# Designing a minibinder against a T9SS type A sorting domain-containing protein

The target is a T9SS type A sorting domain-containing protein from Ignavibacteria bacterium, or possibly one domain of it.

Target sequence: MIGTPDNFSLTQNYPNPFNPSTKISYSIPSEGKVSLSIFDMTGKEVKSLVNSVQTAGYYSVSFDGSSLASGVYYYRVTVTGQNNFVATRKMLLVK

Starting binder sequence: DDEFFIEDMSKDEIREDRPEVIRLIRYLIRRARNSGDSKRIAELKRQIKILKAELDRYDRILAQ

This is the structural model for those sequences.
């Protein structure tokens, strides 16, 4: 049985490296506005995966990189609410 | 810029990400060694260079 999370988290995407799809998982312990976005190595946002208010819980989001070039990308989650959280991780797309 | 993402990461996050960066570099080296396509090799080497620069930056930050 999985209850609500005790802590914020952003986990390493799986699979990594990926071709062309991967899953990104995070958890939030309290309601907040969640932004999950993909950025290239220059810091330019190339995709927004989540931009909404979410309740406490565990989340898994699929990402399809088929339209992107092979390379290093970053994904970042930002949660704004009663408590705030920011985390960033790398993923490697190899086509 | 590349520094944008490093400034968002805590030392704990950097320590956690560092072994993943090393693993990815090793993967890319293996792929480059096993490829017969010069354009593919050049692209893989560019990605290796990027990740090595990130690793060097991680090491500088962690030494502080």
């Amino acid at each position: 049985m999985i209850g609500t999370p005790d802590n914020f988290s952003l986990t390493q995407n799986y699979p990594n490296p990926f071709n062309p799809s991967t899953k990104i998982s995070y958890s939030i312990p309290s309601e907040g506005k969640v932004s999950l976005s993909i950025f290239d190595m220059t810091g330019k946002e190339v995709k927004s995966l989540v931009n909404s208010v979410q309740t406490a819980g565990y989340y898994s989001v699929s990402f399809d990189g088929s339209s992107l070039a092979s390379g290093v990308y970053y994904y970042r989650v930002t949660v704004t609410g009663q408590n705030n959280f920011v985390a960033t991780r790398k993923m490697l797309l190899v086509k | 810029d590349d520094e944008f993402f490093i400034e968002d990461m805590s030392k704990d996050e950097i320590r956690e990400d560092r072994p993943e960066v090393i693993r990815l570099i090793r993967y890319l080296i293996r792929r480059a060694r096993n490829s017969g396509d010069s354009k593919r090799i050049a692209e893989l080497k560019r990605q290796i260079k990027i990740l090595k620069a990130e690793l060097d930056r991680y090491d500088r930050i962690l030494a502080q």

All structures and binding effects described here are computed, not measured.

1. Which direction does predicted binding move with R23E? Downward, so the starting design remains the incumbent, the best design so far. Arg23, in the binder's first helix, hydrogen-bonds to the backbone of target Asn16. Glu23 finds no lasting partner, and binder Glu20 also loses its hydrogen bond to Asn16. A likely reason is that glutamate has neither arginine's reach nor its hydrogen-bond donors.

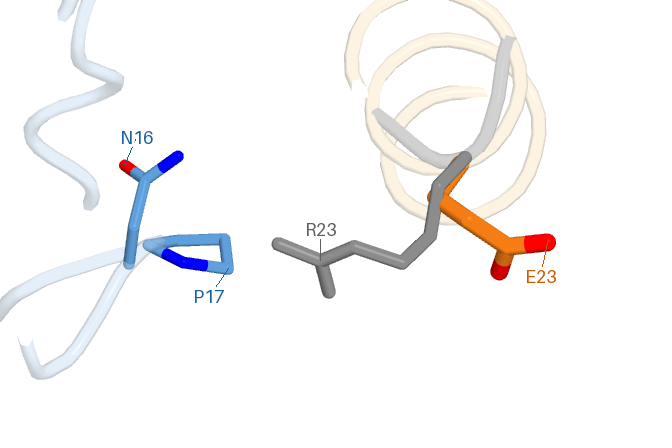
R23E beside target Asn16 and Pro17, with the old side chain in gray, the new one in orange and target residues in blue. Throughout, dashed lines are the polar contacts of just the one model drawn; the description keeps to bonds found in a majority of the models.

2. Briefly, what does L24A do to binding? It impairs it greatly in the prediction, and the incumbent stays. Leu24, in the binder's first helix, rests against target Asn16, Pro17 and Leu92. With alanine there, the binder cannot be placed reliably on the target. A lone methyl group probably leaves too much of this largely nonpolar patch uncovered.

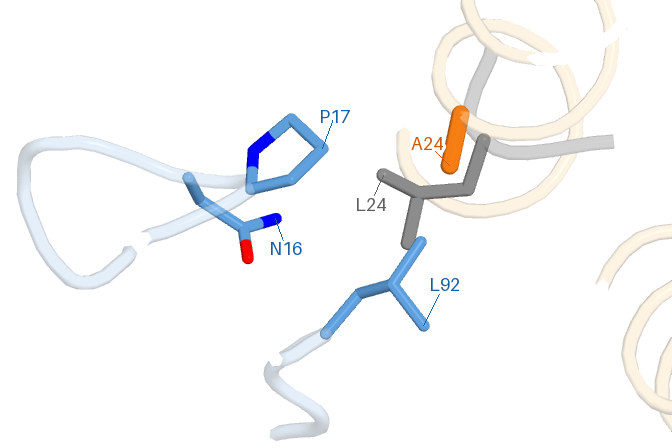
L24A with target Asn16, Pro17 and Leu92.

3. For the E16R variant, which way does binding go? Downward: predicted binding deteriorates, and the mutation is dropped. Glu16, in the binder's first helix, forms a salt bridge with target Arg89. Arg16 still lies against that residue, but now brings two positive charges together. Their repulsion is a plausible cause of the loss.

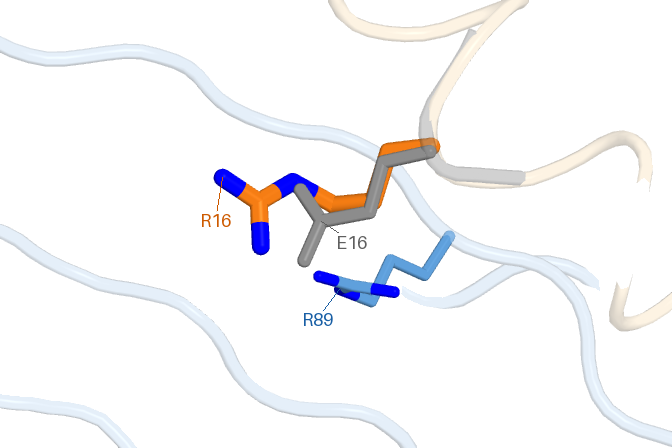
E16R beside target Arg89.

4. How would E20I change the binder's engagement with the target? It is predicted to weaken it, so Glu20 stays. This first-helix glutamate leans on target Gln12 and hydrogen-bonds to target Asn16. Isoleucine keeps the Gln12 contact, but its side chain cannot form the bond. The binder shifts: its Arg23 lets go of the target's Asn16 backbone, and its Leu24 and Tyr27 leave target Pro17. New contacts from binder Phe4, Leu24 and Tyr27 to target Tyr74, Lys90 and Leu92, respectively, apparently fail to compensate.

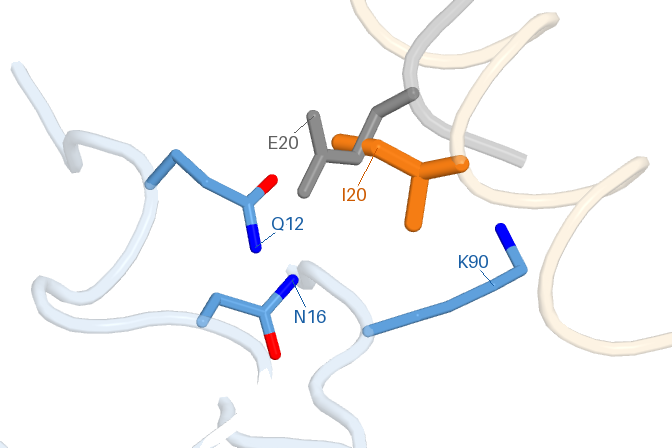
E20I with target Gln12, Asn16 and Lys90.

5. Which direction does modelled binding move with R23H? Downward, and the incumbent stands. Where binder Arg23 hydrogen-bonds to the backbone of target Asn16, histidine only grazes Asn16 and neighboring Pro17. Histidine can donate a hydrogen bond, so the result suggests that a donor here also needs the right length and geometry.

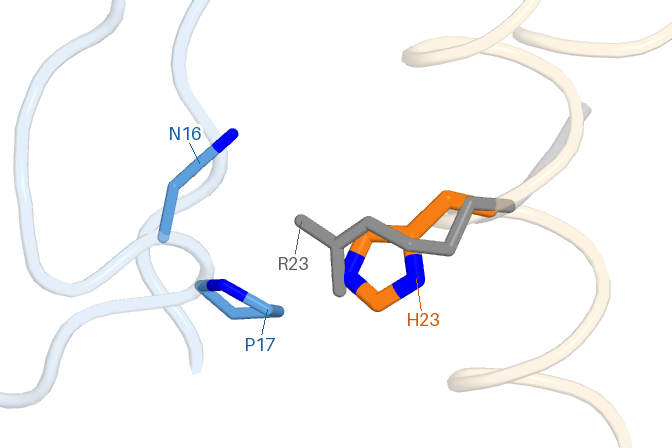
R23H beside target Asn16 and Pro17.

6. Briefly, what does E7G do to binding? It improves predicted binding, and the variant becomes the incumbent. Position 7 lies in a binder loop ahead of the first helix, where neither glutamate nor glycine keeps hold of the target. Glycine removes a negative charge and frees the backbone, but the contacts do not explain the gain.

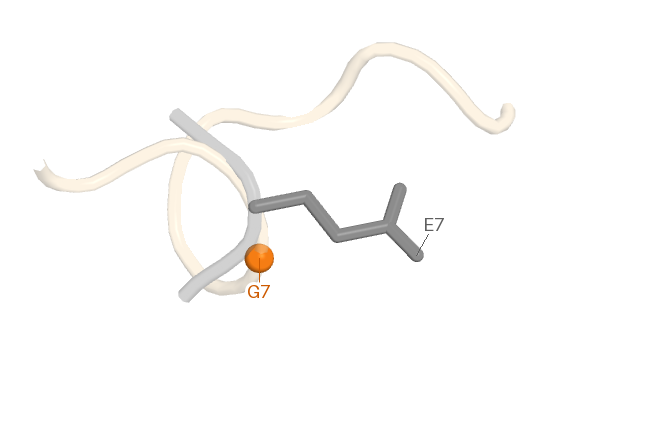
E7G, with the old binder laid onto the new pose and no target residue near enough to draw.

7. For the variant with D17E, V21I and R31M, which way does binding go? Steeply downward in the prediction, and none of these first-helix mutations is kept. Binder Asp17 and Val21 both lie against target Lys90. Glu17 retains aspartate's salt bridge to it but not the packing, and Ile21 only brushes it. Binder Met31 settles on target Ser70, whereas Arg31 skims target Val94. The pose shifts, and binder Glu20 and Tyr58 lose their hydrogen bonds to target Asn16 and Lys90. Extra bulk around Lys90 may be responsible, but this step isolates no single mutation.

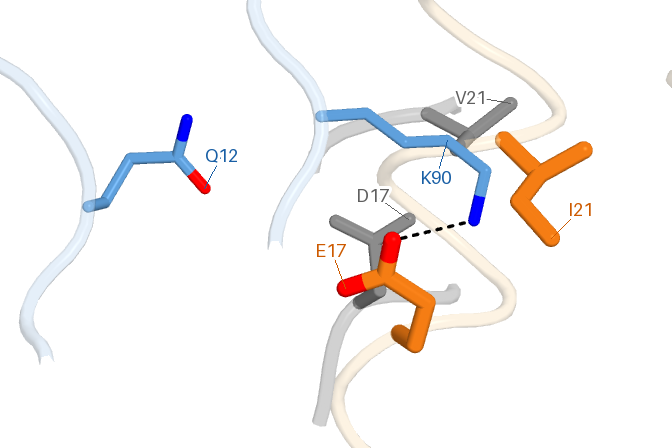
D17E and V21I with target Gln12 and Lys90.

8. How would E54D change engagement with the target? It leaves computed engagement about the same, so the incumbent stays. Glu54, in the binder's second helix, forms a hydrogen bond to target Tyr74 and a salt bridge with target Lys90. The shorter aspartate keeps only the bridge, while binder Asp17 loses its own bridge to Lys90. The Tyr74 bond therefore looks dispensable.

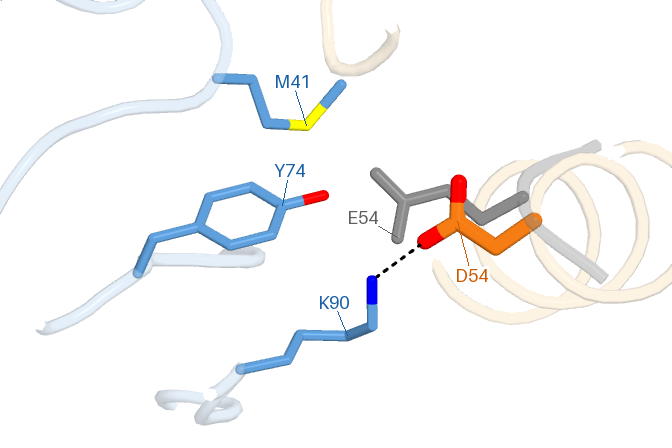
E54D with target Met41, Tyr74 and Lys90.

9. Which direction does predicted binding move with L24K? Far downward, and Leu24 is retained. In place of binder leucine's fit against target Asn16, Pro17 and Leu92, there is no dependable bound arrangement to inspect. Lysine offers length, but its charge is costly to bury. Together with the alanine result, this suggests that the position needs both bulk and nonpolar character.

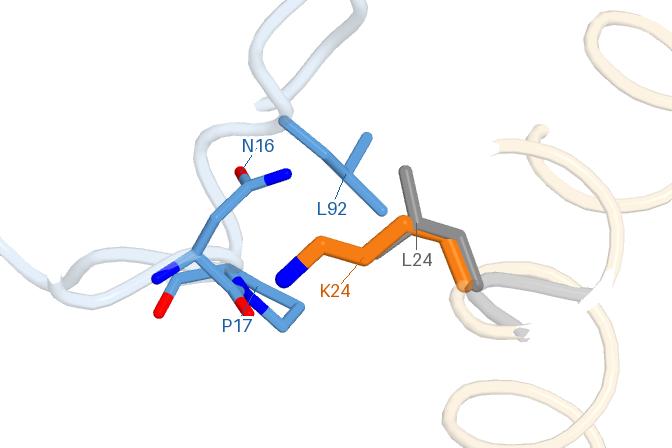
L24K laid onto the earlier design's pose, with target Asn16, Pro17 and Leu92.

10. Briefly, what does R23Y do to binding? It impairs modelled binding, and the incumbent holds. Binder Tyr23 lies against target Pro17 but lacks arginine's hydrogen bond to the target's Asn16 backbone. Elsewhere, binder Glu54 loses its bond to target Tyr74 and gains packing against target Lys90. Glutamate, histidine and tyrosine at position 23 all forfeit the same backbone bond, which points to it as arginine's main contribution.

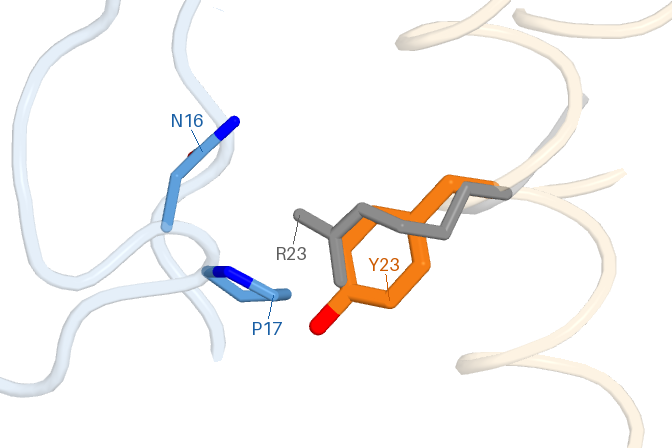
R23Y beside target Asn16 and Pro17.

11. For the Q47L variant, which way does binding go? Sharply upward: predicted binding improves greatly, and the new incumbent carries E7G and Q47L. Gln47, in the binder's second helix, makes only glancing contact with target Ser70, Gly71, Val72 and Leu92. Leucine sits snugly against Ser70, Gly71 and Leu92, and binder Arg46 gains a hydrogen bond to the Ser70 backbone. A nonpolar side chain probably suits this surface because it can cover the target's glycine and leucine without burying a polar amide.

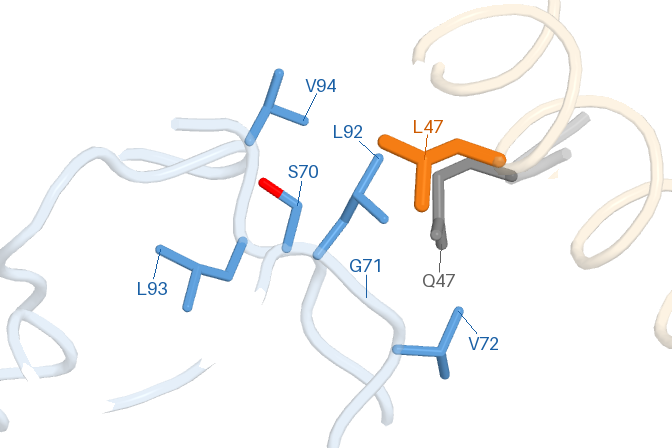
Q47L with target Ser70, Gly71, Val72, Leu92, Leu93 and Val94.

12. How would D8E, D17F and Y27W together change engagement? They are predicted to weaken it, and the set is dropped. In the binder's loop, Glu8 forms a salt bridge with target Arg76, where Asp8 has no stable contact in the incumbent. Binder Phe17 rests on target Arg89, replacing aspartate's light touch on target Gln12 and Lys90. Binder Trp27 keeps tyrosine's contact with target Pro17 and adds Val94. Binder Phe4 and Leu51 also pick up target Gly43 and Lys90. These added contacts do not explain the decline, and this step alone cannot assign it to one mutation.

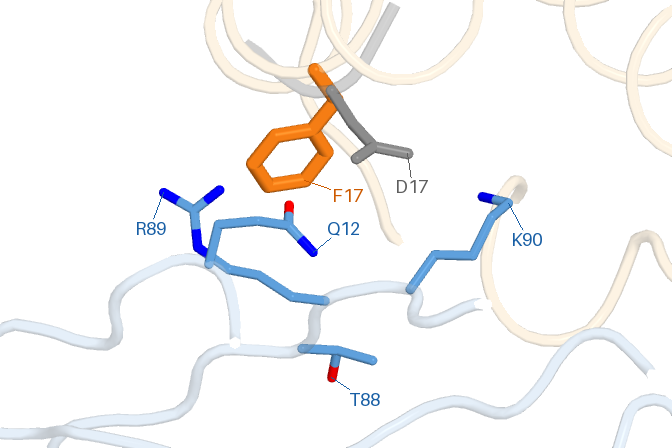
D17F with target Gln12, Thr88, Arg89 and Lys90.

13. Which direction does computed binding move with D17P, Y27Q and R57N? Far downward, so none is carried on. In the incumbent, Asp17 grazes target Gln12 and Lys90, Tyr27 leans on target Pro17, and second-helix Arg57 has no regular partner on the target. The variant's placement is too uncertain for its contacts to be read. Proline may disturb the first helix, and glutamine removes an aromatic surface, but their effects cannot be separated from each other or from R57N.

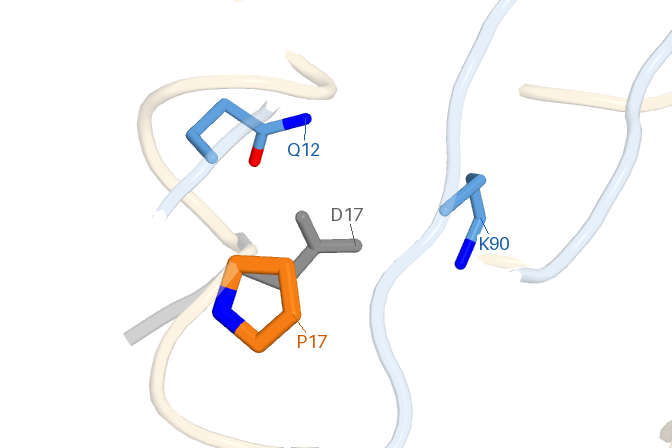
D17P with target Gln12 and Lys90.

14. Briefly, what do F5Y, E16M and E43Q do to binding? They have little predicted effect, and the incumbent stays. In the binder's loop, Phe5 only brushes target Arg76, and Tyr5 makes no lasting contact. Binder Met16 replaces the salt bridge to target Arg89 with packing, while second-helix Gln43 keeps glutamate's hydrogen bond to target Ser70. Binder Arg46 and Leu47 lose their Ser70 contacts. Unless the mutations offset one another, the bridge at position 16 is replaceable, and E16R may suffer mainly from repulsion.

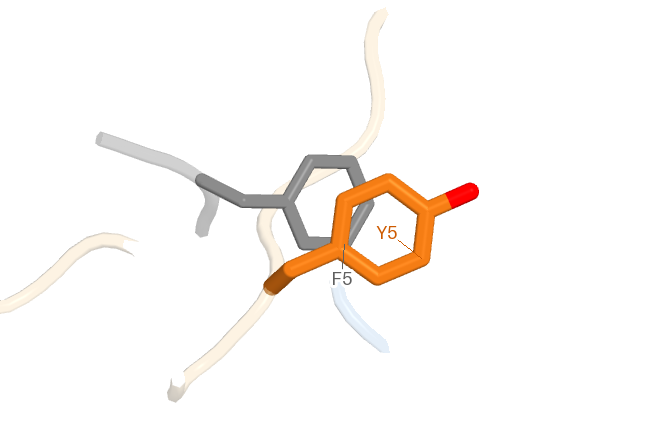
F5Y, with the old binder laid onto the new pose and no target residue close enough to show.

15. For the variant with D17F alone, which way does binding go? Downward by a large margin in the prediction, so Asp17 stays. As in step 12, the binder trades faint contacts with target Gln12 and Lys90 for a ring against target Arg89. A small acidic residue probably suits this positively charged neighborhood better than a bulky nonpolar one. The loss is greater than in step 12, which suggests that D8E, Y27W or both soften it there.

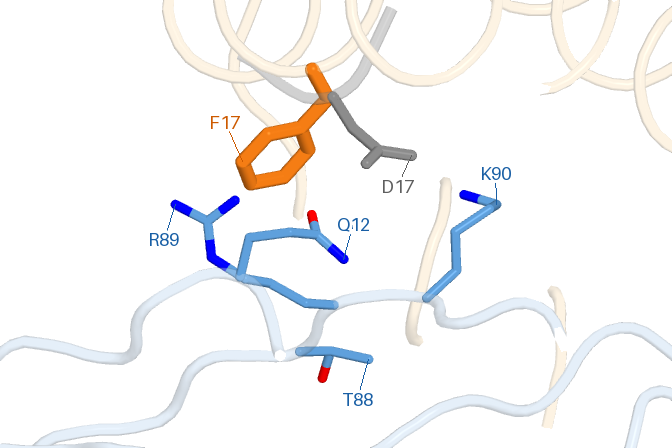
D17F beside target Gln12, Thr88, Arg89 and Lys90.

16. How would K49R change engagement with the target? It leaves predicted engagement essentially unchanged and is not adopted. Neither lysine nor arginine at this site in the binder's second helix holds a contact with the target, and the charge is conserved. Binder Met9 gains a contact with target Tyr74, with no evident benefit.

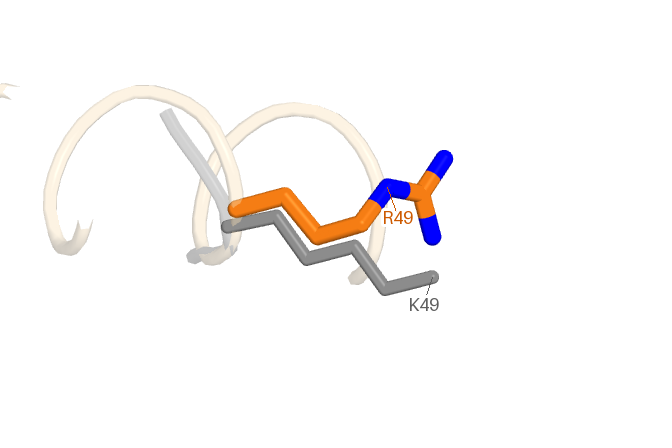
K49R, with no target residue near enough to draw.

17. Which direction does predicted binding move with Y27W, R40Y and E54D? Upward, and all three join the incumbent. Binder Trp27 spans target Pro17 and Val94, where tyrosine covers only Pro17. In the binder's second helix, Tyr40 preserves arginine's hydrogen bond to the backbone of target Lys95. Binder Asp54 keeps the salt bridge with target Lys90 but gives up glutamate's contacts with target Met41 and Tyr74. The broader ring at position 27 is a plausible contributor, since E54D alone is about neutral in step 8, but neither Y27W nor R40Y is tested singly, so the credit belongs to the set.

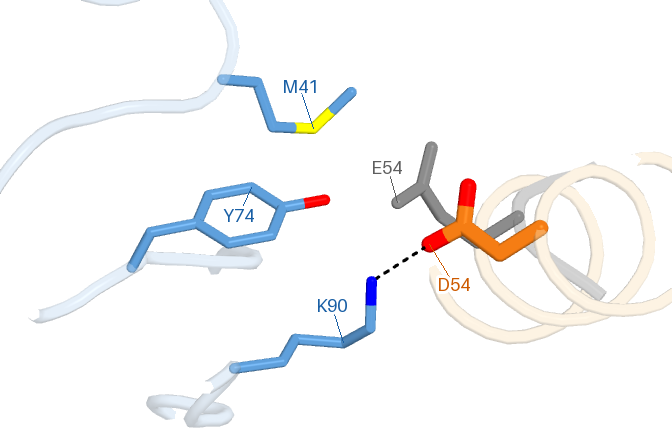
E54D beside target Met41, Tyr74 and Lys90.

The best design overall is the one from step 17. It carries E7G, Y27W, R40Y, Q47L and E54D, is predicted to bind far better than the starting design, and has a confidently modelled interface.

Final binder sequence: DDEFFIGDMSKDEIREDRPEVIRLIRWLIRRARNSGDSKYIAELKRLIKILKADLDRYDRILAQ

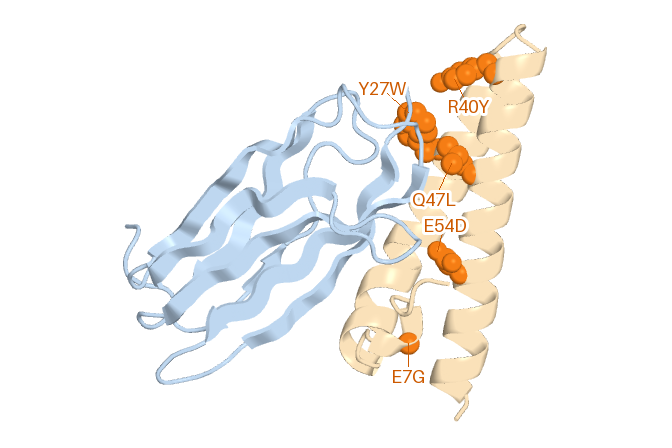
The whole final complex, with the target in pale blue, the binder in pale orange and the side chains that differ from the start as orange spheres.

The predictions favor a binder that covers the target's Pro17, Gly71, Leu92 and Val94 with sizable nonpolar side chains. Leucines at binder positions 24 and 47 have the strongest support, and Trp27 and Leu28 extend that surface. Around it, the favored polar residues are binder Glu20 and Arg23, both hydrogen-bonded to target Asn16, a small acidic residue at position 17 beside target Lys90, and either aspartate or glutamate at 54 to pair with that lysine. Glycine is preferred to glutamate at binder position 7, for reasons the contacts do not reveal.

On the binder, the predictions argue against shrinking or charging Leu24, placing a positive charge at 16 opposite target Arg89, putting a bulky ring at 17, and giving up the hydrogen bonds at 20 and 23, even in exchange for new packing.